Substitutions in a nanobody against a BrnT family toxin

The target is a BrnT family toxin from Aphanothecaceae, possibly one domain of the full protein. The site combines a face of its β-sheet with adjoining helices, loops and the amino terminus. All structures and binding outcomes described here are computed predictions, not measurements.

Target sequence: MQIGYDPQKNQKNIVERGLPFDNVIFLNWEQALIRIDDRKDYGEVRYNAFAIGEDGKAYSVTFTIRGDVVWIISFRRARDKERRLYEQRS

Starting nanobody: QVQLVESGGGLVQPGGRLRLSCAASGFTRPPWLRQWYRQSPGTERELVAAIATRTGETDYGDSVKGRFTISRDNAKTTVYLEMNSLKPEDTATYYCSALGRLDLYWGRGTQVTVSS

Here is the predicted structure of the unmutated complex.
Amino acid sequence: MQIGYDPQKNQKNIVERGLPFDNVIFLNWEQALIRIDDRKDYGEVRYNAFAIGEDGKAYSVTFTIRGDVVWIISFRRARDKERRLYEQRS
Amino acid sequence: QVQLVESGGGLVQPGGRLRLSCAASGFTRPPWLRQWYRQSPGTERELVAAIATRTGETDYGDSVKGRFTISRDNAKTTVYLEMNSLKPEDTATYYCSALGRLDLYWGRGTQVTVSS
Repeated sequence: MQIGYDPQKNQKNIVERGLPFDNVIFLNWEQALIRIDDRKDYGEVRYNAFAIGEDGKAYSVTFTIRGDVVWIISFRRARDKERRLYEQRS
Repeated sequence: QVQLVESGGGLVQPGGRLRLSCAASGFTRPPWLRQWYRQSPGTERELVAAIATRTGETDYGDSVKGRFTISRDNAKTTVYLEMNSLKPEDTATYYCSALGRLDLYWGRGTQVTVSS
């Protein structure tokens, strides 16, 4: 498993959301809904994933690929609206 | 062991077309994201196309949108890149990739050259 992230963003996410970026490894990636986010923020392509965690809760992850590494940009709980959209599409 | 093998590259004139294939083997479970990237010497790899395996959702890099189409063979975990209206700036080594859980896998690449 090769993930990377900005340590300062990770620490902020722990403080504000209680969600260490390392915890993305416990999401159900095989059932994830993936969208490509090609907005021009940093000259790189980003992916938005919606996935269910082991706790049965829905999460949203933004990541990119840098070299051979999946780079986590953000990790949060999904909103109820996002979960309903996921359920309609599966 | 996981292997991704690209094929279908070659030399083509501007305005031409090619179809690339990427065969995947050795995955215990199907990868959930398949992609095509390309790279010219001295540049960084550029996303060309992606397909989410479960839903079939696709997206494309801006420079190829409307000209290239990614698709898949559900029975064999093969993905394709149909390239139309090829331009000299499409010249590159084309790589397929697959994401299984959070592990990223790459093929060896196939050369596409668009030249008059």

Residues are numbered sequentially along each chain, not by an antibody scheme. Every substitution is in the binder, and each variant is made from and compared with the running best, initially the starting nanobody.

The first variant combines p.Arg29Ile in CDR1 with p.Ala50Arg in CDR2. Arg29 forms a salt bridge with target Glu30, and Ala50 grazes target Ile36. With both in place, predicted binding falls sharply, and no reliable complex emerges. A long, charged arginine may fit poorly beside the sheet's hydrophobic residues, but the two effects cannot be separated.

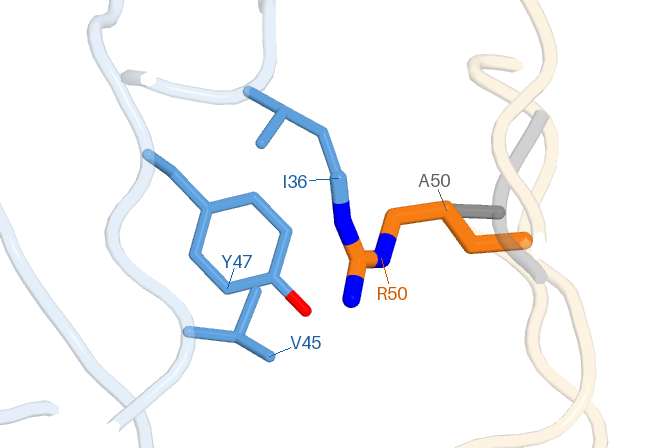
The p.Ala50Arg site with target Ile36, Val45 and Tyr47; close-ups show old side chains in gray, new ones in orange and target residues in blue. Here and below, any dashes link polar atoms that lie close in one sampled model; the discussion ignores those that don't recur across predictions.

In CDR3, p.Arg101Gly removes a salt bridge to target Glu30 and a hydrogen bond to the backbone of target Ile25. The modelled interface is plausibly more stable, and this variant becomes the running best. Gly101 only brushes target Trp29, so new contacts do not explain the gain.

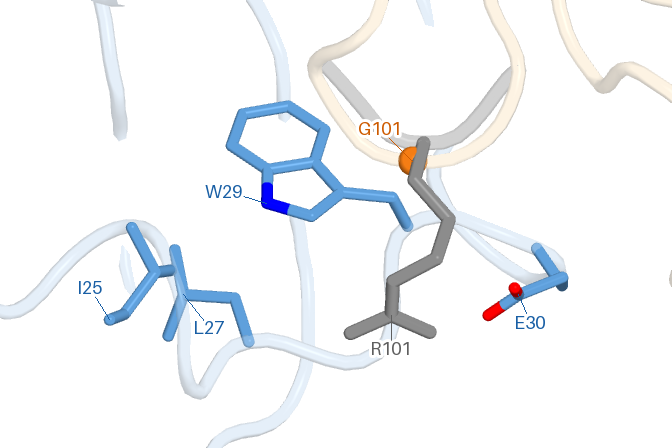
The p.Arg101Gly site with target Ile25, Trp29 and Glu30.

The pair p.Leu99Tyr and p.Leu102Ile also alters CDR3. Leu99 rests on target Phe63, while Leu102 nestles among target Met1, Ile3, Val24, Ile25 and Trp29. When both are applied, contact with the target should weaken greatly. The binder has no dependable placement, perhaps because one or both hydrophobic sites require a particular shape.

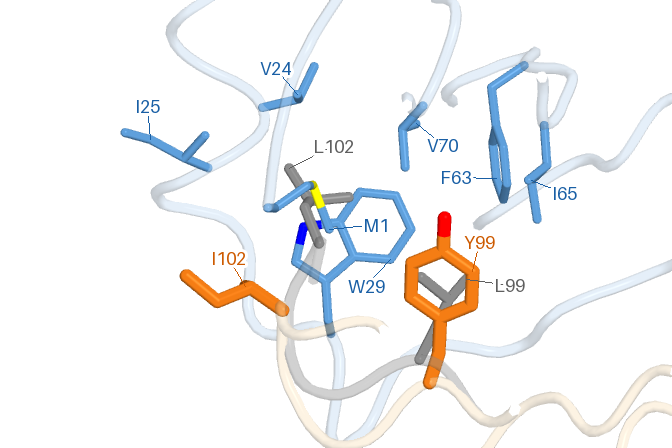
The p.Leu99Tyr and p.Leu102Ile sites with target Val24, Ile25, Trp29 and Phe63.

Next, p.Ala52Ser changes a CDR2 residue lightly touching target Ile34, and p.Leu99Arg replaces the leucine against target Phe63. The predicted effect on binding is strongly negative, with no convincing bound arrangement. Both put polar groups against greasy surfaces, and either could be responsible.

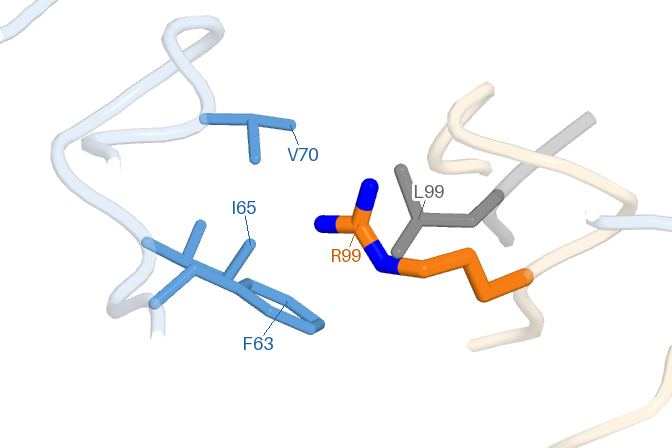
The p.Leu99Arg site with target Phe63, Ile65 and Val70.

With p.Gly101Ile, a branched side chain replaces the glycine skimming target Trp29. This variant is expected to lose affinity. Ile101 meets target Glu30, but binder Leu102 leaves target Ile3, and binder Arg54 and Glu57 lose contacts too. Branching close to the backbone may displace the loop.

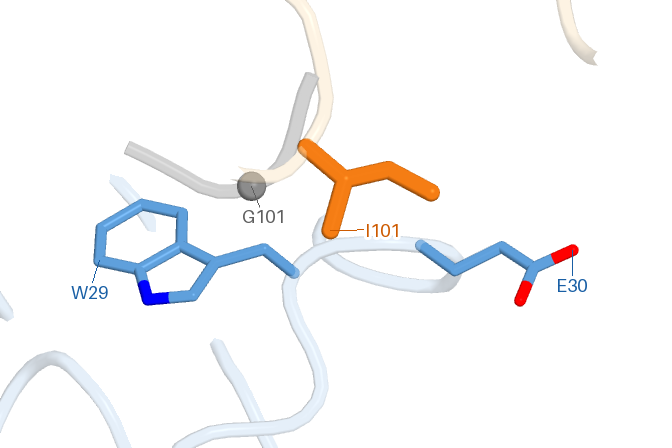
The p.Gly101Ile site with target Trp29 and Glu30.

The same glycine changes in p.Gly101Ala, alongside p.Leu104Gln, whose CDR3 leucine lies against target Ile65 and Asp68. The complex is predicted to hold far less tightly than the running best, and its geometry is unresolved. A polar amide may cover Ile65 poorly, although the alanine could also contribute.

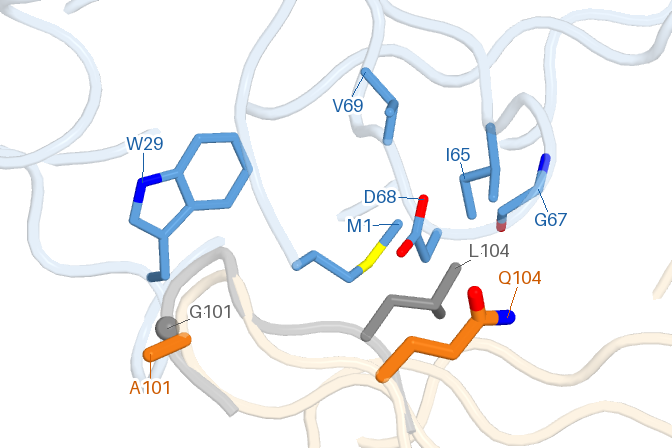
The p.Gly101Ala and p.Leu104Gln sites with target Trp29, Ile65 and Asp68.

The next variant carries p.Arg54Pro in CDR2 and p.Asp103Leu in CDR3. Arg54 hydrogen-bonds to target Gln31, and Asp103 leans on target Met1. With these in place, computed binding falls. Pro54 scarcely reaches target Glu30, and Leu103 only grazes target Met1 and Gln2. The lost hydrogen bond or proline's rigidity may matter, but neither substitution is tested alone.

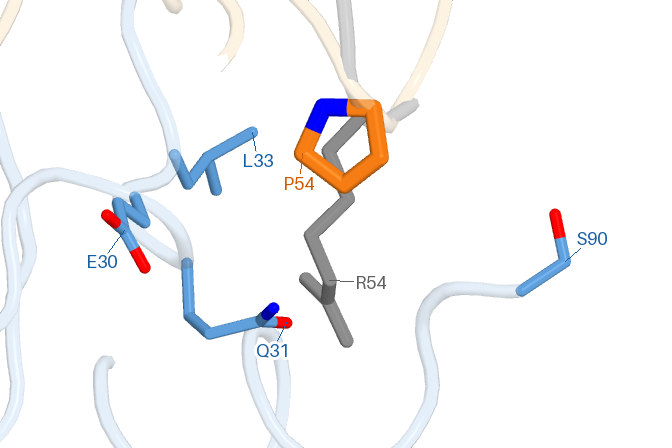
The p.Arg54Pro site with target Glu30, Gln31 and Leu33.

In CDR1, p.Pro30Lys replaces a proline that makes no lasting target contact. The modelled interface is plausibly as stable as before, so the proline stays. Lys30 reaches target Glu30 and binder Arg54 gains target Leu33, but these apparently peripheral contacts add little.

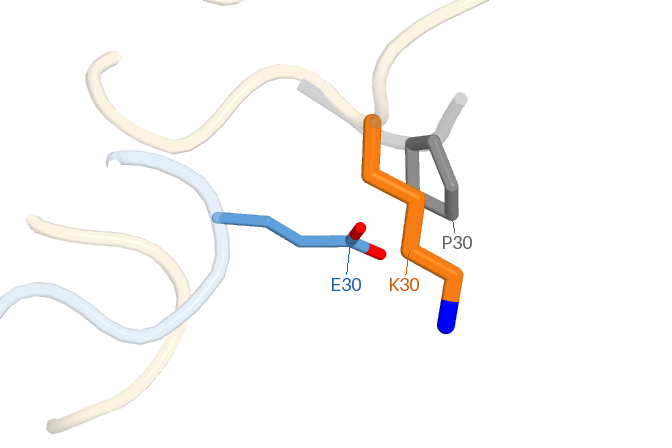
The p.Pro30Lys site with target Glu30.

Two valines enter with p.Ala52Val and p.Leu104Val. Ala52 is just within reach of target Ile34, and Leu104 covers target Ile65 and Asp68. When both are applied, contact with the target should strengthen, and the pair is carried forward. Val52 packs against target Ile34 and Ile36, while Val104 keeps the leucine's partners. Binder Glu57 settles onto target Arg35 and Ile36 but loses its salt bridge to target Arg89, and binder Leu102 gains target Val70. Fuller coverage of the sheet is a likely reason, though the credit cannot be divided.

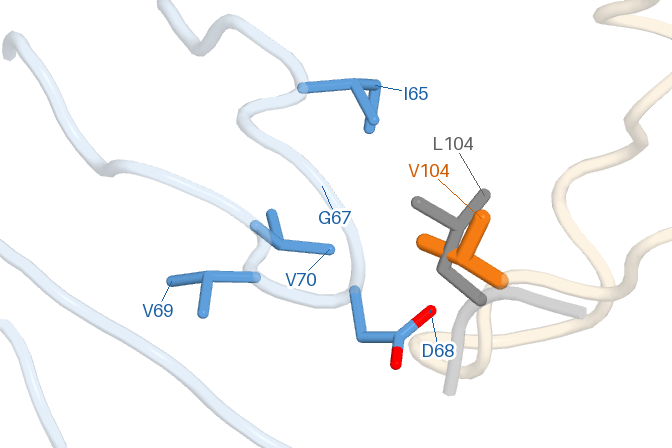
The p.Leu104Val site with target Ile65, Asp68 and Val70.

In CDR1, p.Leu33Glu replaces a leucine lying on target Tyr47 and Phe63. Its computed effect on binding is strongly negative. Glu33 hydrogen-bonds to Tyr47 but leaves Phe63, and binder Val52 loses target Ile34. The hydrogen bond probably cannot repay the cost of stripping water from a carboxylate on this aromatic patch.

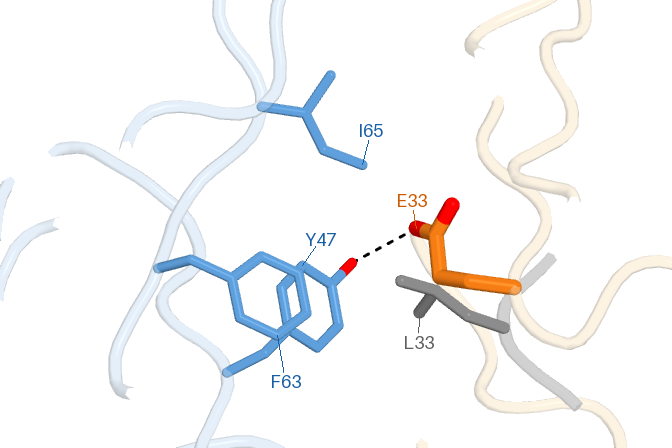
The p.Leu33Glu site with target Tyr47, Phe63 and Ile65.

With p.Arg29Tyr, a ring replaces the arginine resting on target Glu30. This variant is predicted to lose affinity. Tyr29 still meets Glu30, but binder Val52 and Val104 part from target Ile34 and Ile65, respectively. The rigid ring may nudge the binder off the sheet.

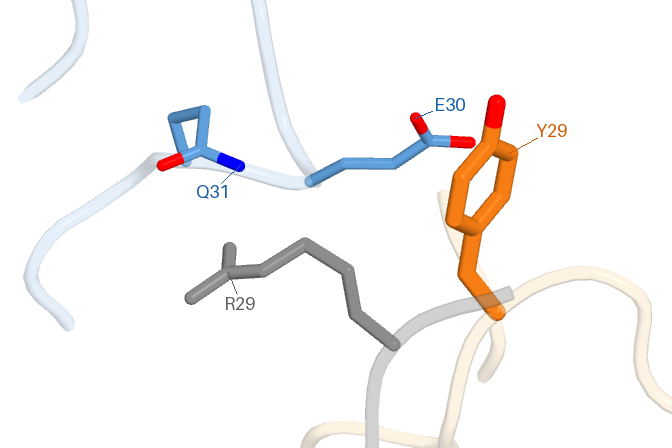
The p.Arg29Tyr site with target Glu30 and Gln31.

The substitution p.Leu102Asp changes the leucine surrounded by target Met1, Ile3, Val24, Ile25, Trp29 and Val70. The complex is expected to hold much less tightly than the running best. Asp102 retains only Met1, and binder Asp103 loses its hydrogen bond to that residue's backbone. A short, charged side chain seems unable to fill this hydrophobic pocket.

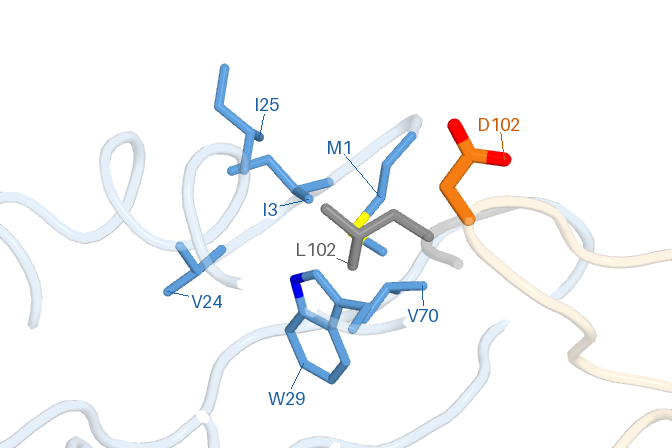
The p.Leu102Asp site with target Met1, Ile3, Val24, Ile25, Trp29 and Val70.

In p.Val52Glu, an acid replaces the valine against target Ile34 and Ile36. With it in place, predicted binding falls. Glu52 hardly touches either isoleucine, suggesting that nonpolar packing matters here. Binder Arg29 also leaves target Glu30, and a new hydrogen bond from binder Trp106 to the backbone of target Gly67 does not compensate.

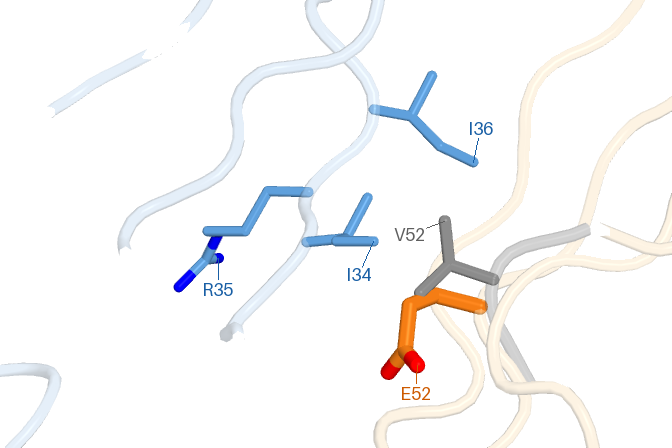
The p.Val52Glu site with target Ile34, Arg35 and Ile36.

The substitution p.Leu33Ile reshapes the side chain on target Tyr47 and Phe63. The modelled interface is plausibly more stable, making this the running best. Ile33 keeps both rings and adds target Ile34, while binder Ala50 gains target Val45 and binder Val52 gains Tyr47. Moving the branch point appears to improve the fit while preserving hydrophobic character.

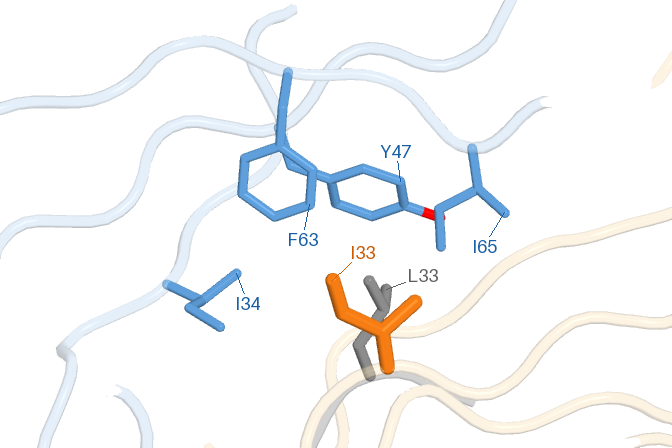
The p.Leu33Ile site with target Ile34, Tyr47 and Phe63.

Next come p.Trp32Gly in CDR1 and p.Asp103Thr. Trp32 lies on target Ile34 and hydrogen-bonds to the backbone of target Glu30; Asp103 touches target Met1 and bonds to its backbone. When both are applied, contact with the target should strengthen, and both are kept. Gly32 has no persistent partner and Thr103 just brushes Met1, but binder Leu102 regains target Ile3 and Val24, and binder Arg54 meets target Leu33. Either substitution might let the loops seat more closely.

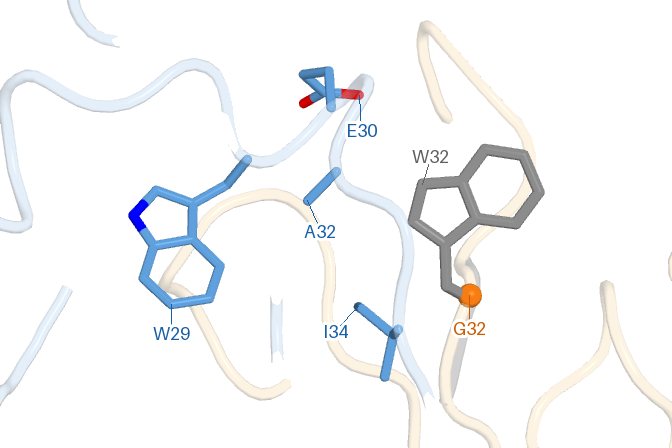
The p.Trp32Gly site with target Trp29, Glu30 and Ile34.

In CDR2, p.Thr55Asn changes a threonine that skims target Ile34. The predicted effect on binding is neutral, and Thr55 is retained. Asn55 only grazes target Ile34 and Arg35, consistent with a position at the rim.

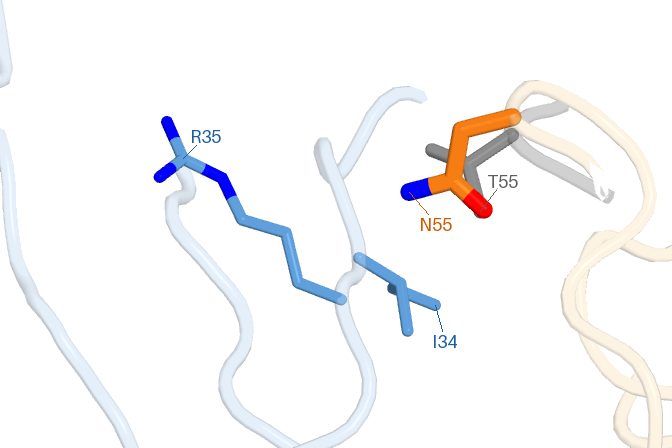
The p.Thr55Asn site with target Ile34 and Arg35.

With p.Gly101Lys, a positive charge replaces the glycine lightly touching target Trp29 and Glu30. This variant is expected to keep roughly the affinity of the running best and is not adopted. Lys101 forms a salt bridge with Glu30. As with the original arginine, that pairing offers no advantage over glycine, perhaps because water competes for both charges.

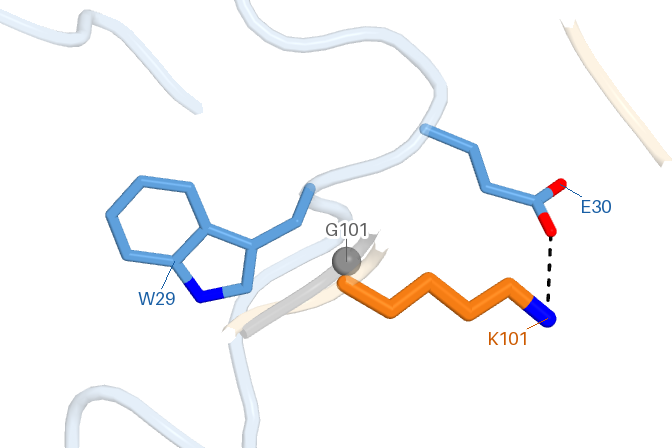
The p.Gly101Lys site with target Trp29 and Glu30.

The pair p.Arg29Thr and p.Glu57Asp shortens two side chains. Arg29 touches target Glu30 and Gln31. Glu57, in CDR2, packs against target Arg35 and Ile36, forming a salt bridge with the former and a hydrogen bond to the latter's backbone. The modelled complex holds about as tightly as the running best, which is unchanged. Thr29 hydrogen-bonds to Glu30, and Asp57 keeps only the Ile36 contacts. The salt bridge may be dispensable, or the two changes may offset each other.

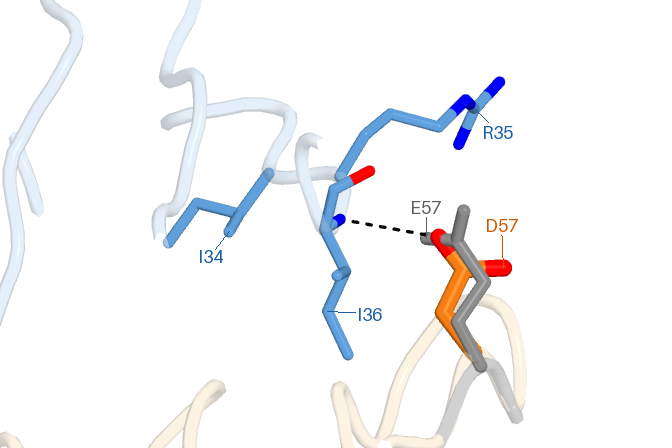
The p.Glu57Asp site with target Ile34, Arg35 and Ile36.

In another variant, p.Arg29Ser replaces the arginine on target Glu30 and Gln31, and p.Gly100His fills a CDR3 position with no regular target contact. With both in place, predicted binding stays about level, and neither is kept. Ser29 hydrogen-bonds to Glu30 and His100 rests against it, while binder Ala50 loses target Val45. Extra contact with this glutamate again seems to bring little.

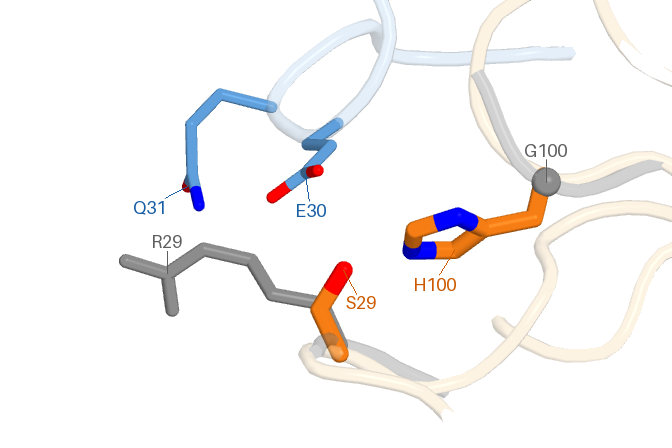
The p.Arg29Ser and p.Gly100His sites with target Glu30 and Gln31.

The best design overall carries p.Trp32Gly, p.Leu33Ile, p.Ala52Val, p.Arg101Gly, p.Asp103Thr and p.Leu104Val. It is predicted to bind far better than the starting nanobody, through a confidently modelled interface.

Final nanobody: QVQLVESGGGLVQPGGRLRLSCAASGFTRPPGIRQWYRQSPGTERELVAAIVTRTGETDYGDSVKGRFTISRDNAKTTVYLEMNSLKPEDTATYYCSALGGLTVYWGRGTQVTVSS

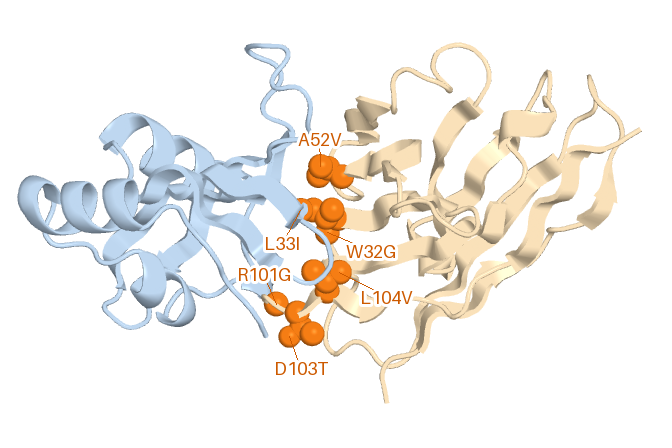
The whole final complex, with the target pale blue, the binder pale orange and side chains that differ from the start as orange spheres.

Against this target, the predictions favor well-fitted aliphatic side chains. Binder position 102 suits leucine, in the pocket around target Val24, Ile25 and Trp29, and position 33 suits isoleucine, over target Ile34, Tyr47 and Phe63. Valine at 52 covers target Ile34 and Ile36, while leucine at 99 and valine at 104 cover the patch around target Phe63 and Ile65, although the evidence for these choices comes largely from paired substitutions. Polar contacts complete the interface, with binder Gln35, Glu57 and Trp106 hydrogen-bonding to target Tyr47, the Ile36 backbone and Asp68, respectively.

Glycine suffices at binder position 101, as it does at 32 when accompanied by Thr103. The predictions argue against acids at 33, 52 and 102, isoleucine at 101 and tyrosine at 29, and they give no reward for added contacts with target Glu30.